The target is the recombination protein NinB from Betaproteobacteria, possibly a single domain of it. Its binding site combines a helical surface with neighbouring loops and a strand, and the binder is a 116-residue nanobody.

Target sequence: MTAVTQTLFREFVIRTPDTAKGLVAYLKQHVGPAVQRGRPLRVIVTEEETRRTNEQNRFFHGPVLDAIAEQAWWGGKQYPKEFWKEYFRRRYLLKDEYQTPDGEIVQTYWSTADLSSGRFSAFLNQVQAEAASEWGVEFQ

Starting nanobody: QVQLQESGGGLVQAGGSLRLSCVASGRSISDDIMVWFRQAPGKERKFVAAILSEVIAYAESVKGRFTISRDNAKNTVHLQMNSLKPEDTAVYYCHSEVPQLRKGYWGKGTQVTVSS

Co-folded model of the target and the binder:
């Protein structure tokens, strides 16, 4: 007889201390069995905003940059994902600009890991729109 | 006013080396896509090498022989060309693409001639 191994996945959004009781009950029910079957639980505790931005960041670095690197030709060349990441950061994510004592202008740019969810959404829209209009990139 | 000035071209025997320089004035190029193109007589302009930040790309025909680099303190991009072949004969152009503006600038080019 073949045992069926289930993969556990459950999310809790802790909006009040009372909703944390549901998480505690779930852990009490599932920790023992998970250890017994050799598939330990992974618990990640983050703010809800961080979950949204993590999903957006994975979407950017995966499907979005993959599509652009695979489809866009610029000046007769296709560039890798890292090139497009650096390009779009400089295009849309200016963080600070200052002038050194000797007159040089220095600019810094946000990491996508540091964007708010709303800022990230706007950035993703800008990237996809430019890629489609300038290089004919299609996104699914 | 942004200007790009190439230098370092010339005549060299096959197997030799040249180092091209592109000096920019009017703005810092540290955040630009800096690209070398080349154009042989009667042919289209072709990609050679590009640098953006630490990301570098080469045309297959020059990989292992050419090295692009940037010196931000001198606002300059270099192309070290080793093991030159007659097929490398062309006018070499420096190009800057400015991400913030979606605007490009071209140098006037420098002639490279490789004799056998």
């Amino acid at each position: 007889m073949t045992a069926v191994t289930q993969t556990l996945f459950r999310e809790f959004v802790i909006r009040t201390p009372d909703t944390a009781k549901g998480l505690v009950a779930y852990l009490k029910q599932h920790v023992g069995p998970a250890v017994q079957r050799g598939r330990p639980l992974r618990v990640i505790v983050t703010e809800e905003e961080t979950r949204r931005t993590n999903e957006q960041n994975r979407f950017f670095h995966g499907p979005v940059l993959d599509a652009i690197a695979e489809q866009a030709w610029w000046g007769g060349k296709q560039y890798p994902k890292e090139f497009w990441k650096e390009y779009f950061r400089r295009r849309y994510l200016l963080k600070d600009e200052y002038q050194t004592p000797d007159g040089e202008i220095v600019q810094t740019y946000w990491s996508t890991a540091d964007l708010s969810s709303g800022r990230f959404s706007a950035f993703l829209n800008q990237v996809q729109a430019e890629a489609a209009s300038e290089w004919g990139v299609e996104f699914q | 006013q942004v200007q790009l000035q190439e230098s370092g071209g010339g005549l060299v025997q096959a197997g030799g080396s040249l180092r091209l320089s592109c000096v920019a004035s009017g703005r810092s190029i540290s955040d630009d896509i800096m690209v070398w193109f080349r154009q042989a007589p009667g042919k289209e302009r072709k990609f050679v090498a590009a640098i953006l930040s630490e990301v570098i790309a080469y045309a297959e025909s020059v990989k292992g022989r050419f090295t692009i680099s940037r010196d931000n303190a001198k606002n300059t991009v270099h192309l070290q060309m080793n093991s030159l072949k007659p097929e490398d004969t062309a006018v070499y152009y420096c190009h800057s693409e400015v991400p913030q503006l979606r605007k490009g600038y071209w140098g006037k080019g420098t002639q490279v001639t490789v004799s056998s």

Numbering runs sequentially along each chain, without an antibody scheme. The target's helices contribute E82, F83, E86, Y87, R90, R91, E130 and E134, its loops W74, G75, K77, Y79 and L94, and its strand I105, V106, Q107 and Y109. All structures and binding effects are computed and have yet to be confirmed by experiment. Each design mutates the parent, the best nanobody up to that point.

The first design combines D31Y and I33Y in CDR1. D31 lies against target R90 and Y109, forming a salt bridge and a hydrogen bond respectively, while I33 touches W74, F83 and Y87. Predicted affinity increases, and this design becomes the parent. Y31 gives up the salt bridge but lies along target V106, Q107 and Y109 and hydrogen-bonds to the Q107 backbone. Y33 meets W74, Y79 and F83, with a hydrogen bond to Y79. The larger rings may bury more surface, but neither mutation can be credited alone.

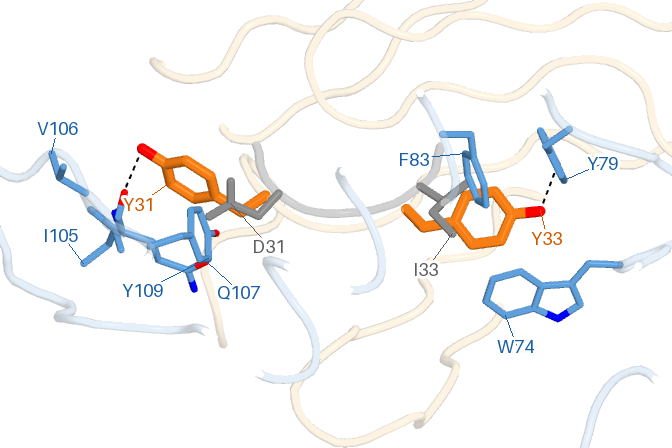
D31Y and I33Y near target W74, Y79, F83, Q107 and Y109, with old side chains gray, new ones orange and target residues blue. Dashes in these pictures mark polar contacts in a single prediction; the text counts only contacts that most of the models share.

A57F enlarges a CDR2 alanine that rests on target Y79. The predicted effect is strongly negative, and no reliable binding pose emerges. There is probably too little room beside Y79 for a phenyl ring.

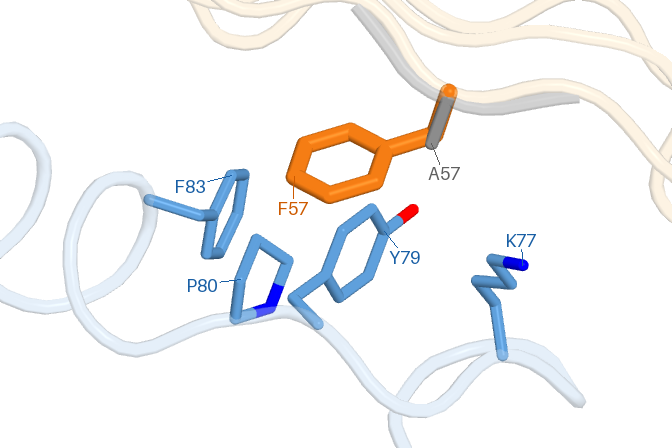
A57F with target K77, Y79, P80 and F83.

Y33Q replaces the tyrosine that touches target W74, Y79 and F83. Predicted affinity decreases. Glutamine still reaches W74 and F83 but loses the packing and hydrogen bond with Y79. A flexible, polar amide is probably a poor match for this aromatic patch.

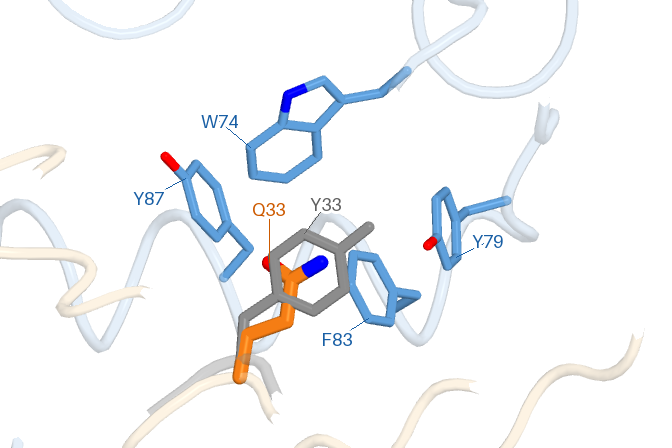
Y33Q with target W74, Y79, F83 and Y87.

In CDR3, E97H changes a glutamate that contacts target W74. The result is a predicted gain, and H97 joins Y31 and Y33 in the new parent. Histidine keeps the W74 contact and also packs against and hydrogen-bonds to Y87. A largely neutral ring plausibly suits these aromatic neighbours better than a carboxylate, which is costly to remove from water.

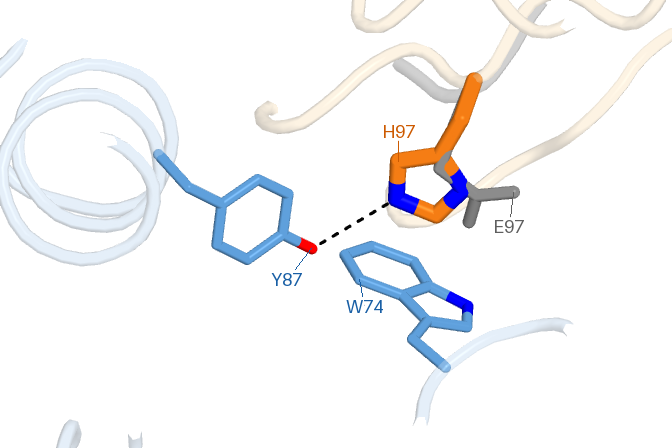
E97H with target W74 and Y87.

Y31N alters the residue lying along target V106, Q107 and Y109. A large predicted loss follows. Asparagine still hydrogen-bonds to the Q107 backbone and adds a side-chain bond to R90, but no longer packs against V106 or Q107. Polar bonds apparently cannot replace the ring's coverage of the strand.

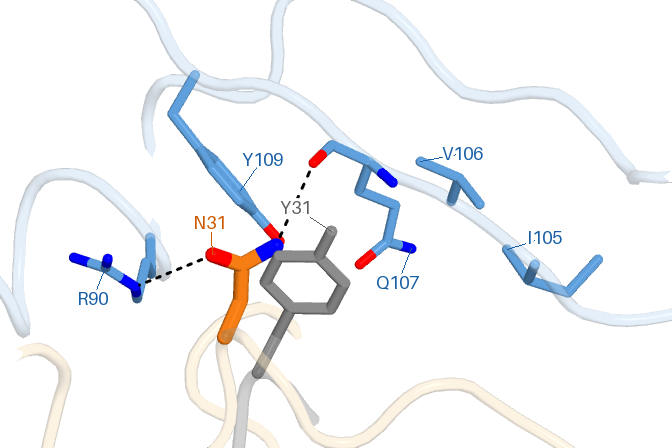
Y31N with target R90, V106, Q107 and Y109.

V55R puts arginine in place of a CDR2 valine that touches target E82 and F83. Predicted affinity decreases sharply, and the complex cannot be modelled with confidence. Although E82 offers an opposite charge, a long, charged side chain may be unable to reproduce valine's compact fit against F83.

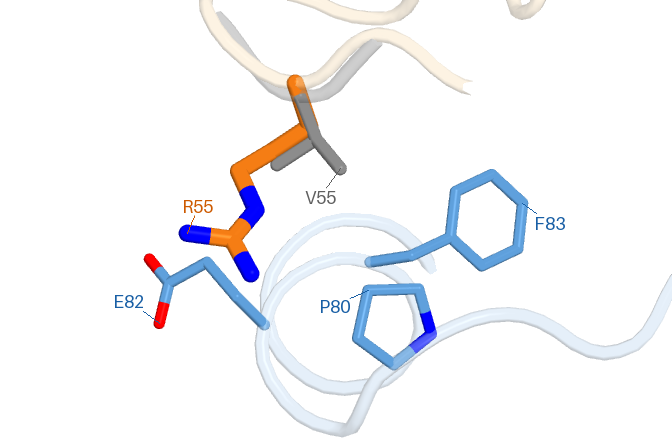
V55R with target P80, E82 and F83.

Y58F removes the hydroxyl from a CDR2 residue whose backbone hydrogen-bonds to target K77. The predicted effect is neutral, and the parent is retained. F58 makes the same bond, as expected for a contact that does not involve the side chain.

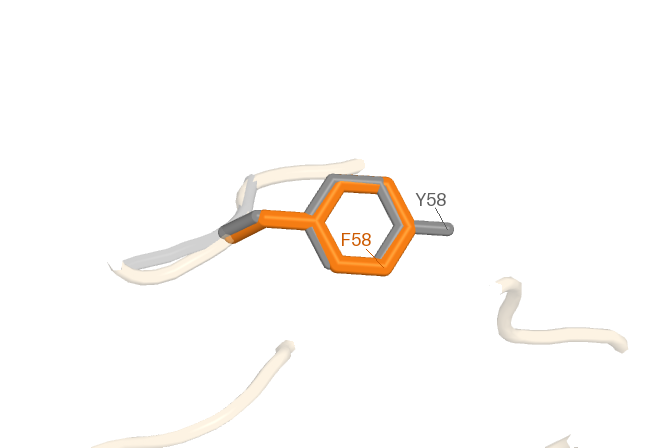
Y58F, with no target residue close enough to be drawn.

Y31M exchanges the ring beside target V106, Q107 and Y109 for a flexible hydrophobic chain. The predicted effect is strongly negative, with no dependable pose. Hydrophobicity alone seems insufficient here, perhaps because methionine has neither tyrosine's flat face nor its hydroxyl.

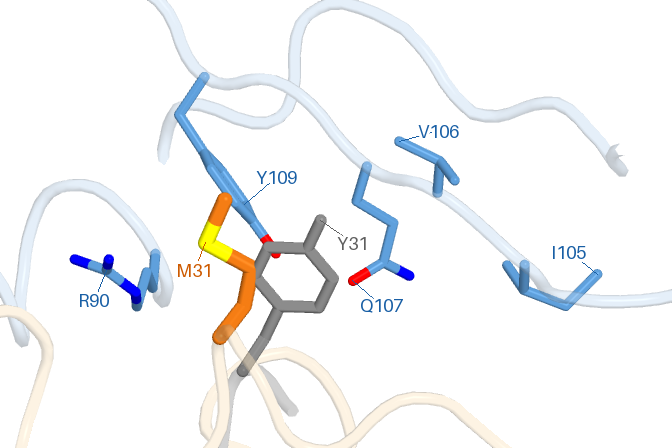
Y31M with target R90, V106, Q107 and Y109.

L52I swaps a CDR2 leucine, set among target F83, E86, Y87 and R90, for its isomer. Predicted affinity decreases steeply. Isoleucine touches the same residues, so the contacts do not explain the loss. Branching closer to the backbone may fit this helical surface less well.

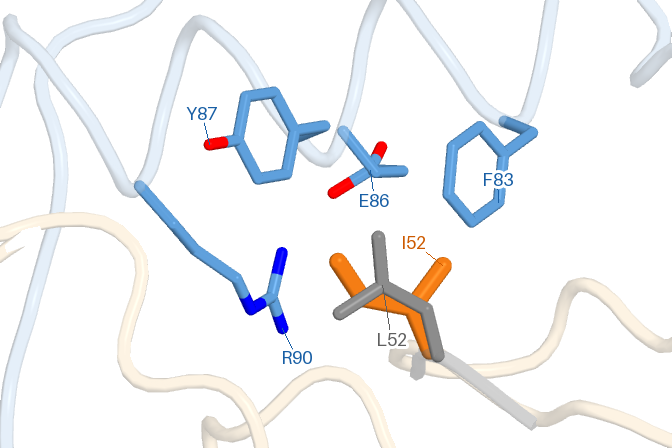
L52I with target F83, E86, Y87 and R90.

R102W replaces a CDR3 arginine that forms salt bridges with target E130 and E134 while lying against the like-charged R91. There is a large predicted loss, and the binder's placement becomes uncertain. Tryptophan cannot form those salt bridges, and its rigid bulk may be hard to accommodate, but this design does not separate the two effects.

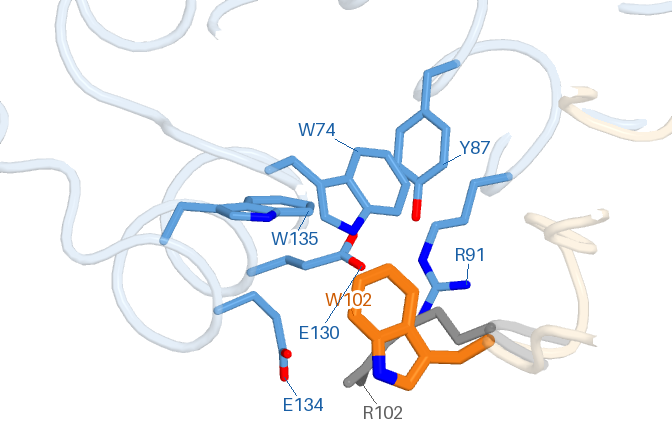
R102W with target Y87, R91, E130 and E134.

Y31R introduces a positive charge where tyrosine covers target V106, Q107 and Y109. Predicted affinity decreases greatly, leaving no trustworthy model of the complex. Loss of the ring is a likely cause, possibly compounded by repulsion from target R90.

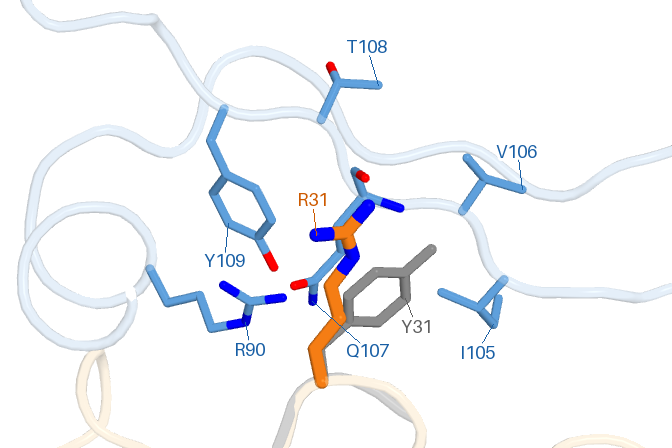
Y31R with target R90, V106, Q107 and Y109.

Y33V shrinks the residue that packs against target W74, Y79 and F83 and hydrogen-bonds to Y79. The predicted effect is positive, and the parent now carries Y31, V33 and H97. Valine gives up W74 and Y79 and sits against F83 and Y87, while the binder's framework residue F47 gains contact with Y79. A compact, nonpolar side chain may let the surrounding residues settle more closely. The earlier loss with glutamine thus seems to reflect its polarity more than a need for tyrosine.

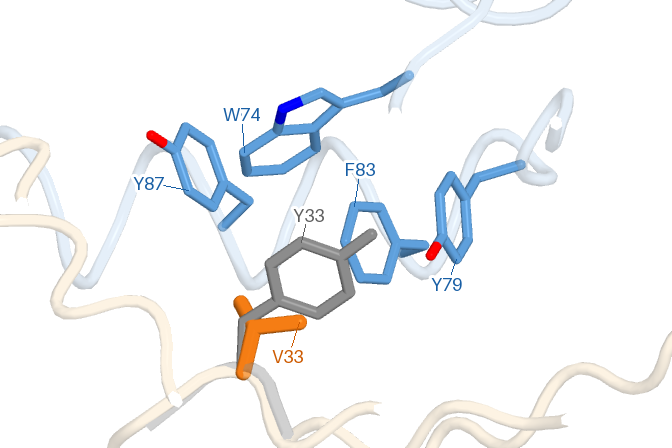
Y33V with target W74, Y79, F83 and Y87.

The next design pairs V33F with R102A. V33 touches target F83 and Y87, and R102 lies against R91 and forms salt bridges with E130 and E134. Predicted affinity is essentially unchanged, so the parent stays. F33 meets W74, Y79 and F83, while A102 keeps only the R91 contact. The mutations could offset each other, but the salt bridges appear dispensable in this combination, which points toward bulk as the problem with W102.

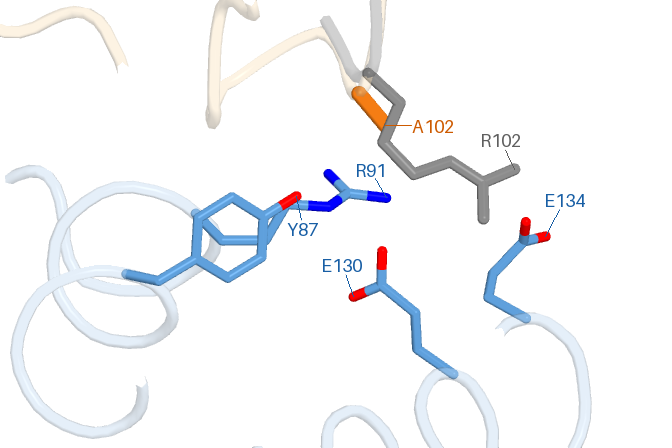
R102A with target Y87, R91, E130 and E134.

L52Y places an aromatic ring where leucine contacts target F83, E86, Y87 and R90. The outcome is a large predicted loss. Tyrosine keeps these neighbours and adds hydrogen bonds to the backbone of E86 and Y87, while the binder's V33 loses contact with Y87. Together with L52I, this suggests that leucine's shape matters more than additional bonds.

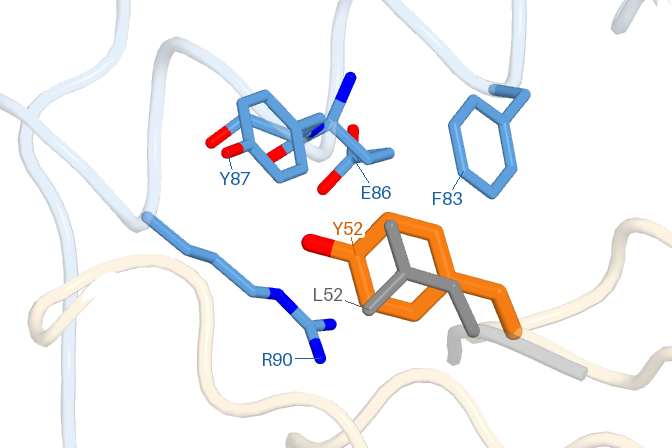
L52Y with target F83, E86, Y87 and R90.

H97Y changes the histidine that touches target W74 and Y87 and hydrogen-bonds to the latter. The predicted effect is negligible, and H97 is kept. Tyrosine packs against both residues without the hydrogen bond, suggesting that ring packing is the useful feature they share.

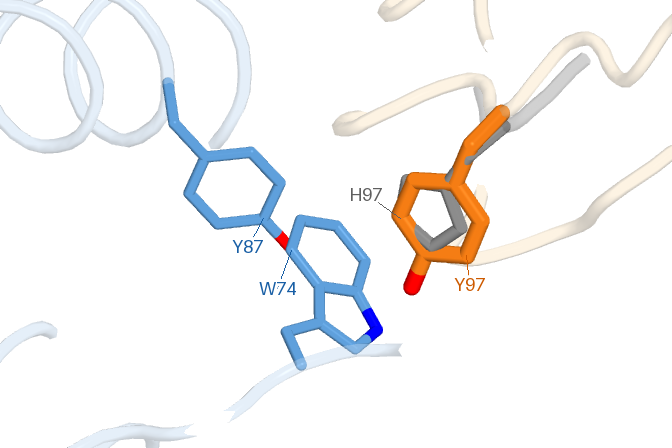
H97Y with target W74 and Y87.

The best design overall is the one produced by Y33V, which differs from the start by D31Y, I33V and E97H. Its interface is modelled with confidence, and it shows a large predicted gain over the starting nanobody.

Final nanobody: QVQLQESGGGLVQAGGSLRLSCVASGRSISYDVMVWFRQAPGKERKFVAAILSEVIAYAESVKGRFTISRDNAKNTVHLQMNSLKPEDTAVYYCHSHVPQLRKGYWGKGTQVTVSS

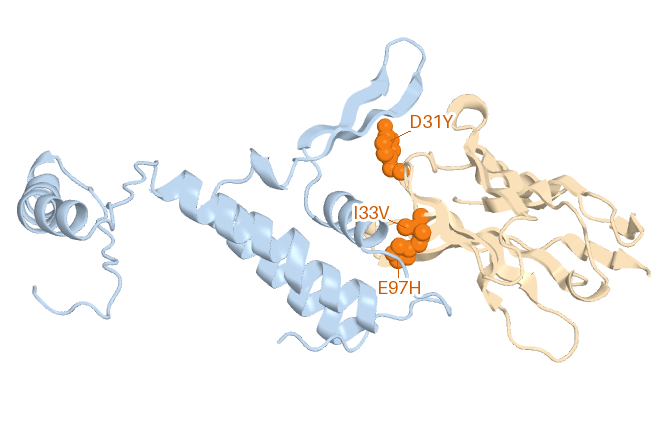
The final complex, with the target pale blue, the binder pale orange and side chains that differ from the start as orange spheres.

Against NinB, the predictions favor close-fitting side chains on the aromatic surface formed by target W74, Y79, F83 and Y87, together with coverage of the adjacent strand. They favor tyrosine at binder position 31 along V106, Q107 and Y109, leucine at 52 against the helix, and a histidine or tyrosine ring at 97 beside W74 and Y87. Position 33 does well with nonpolar valine, and the small V55 and A57 are best retained. Position 58 accepts tyrosine or phenylalanine because it contacts K77 through its backbone. Binder F47 on K77 and Y79, and P99 and Q100 at R91, also support the modelled interface but are untested. R102 pairs with E130 and E134, although alanine is tolerated there alongside F33.

The predictions disfavor asparagine, methionine or arginine at 31, glutamine at 33, isoleucine or tyrosine at 52, arginine at 55, and large rings at 57 or 102. At this site, extra hydrogen bonds or a nearby opposite charge appear unable to make up for a poorer fit.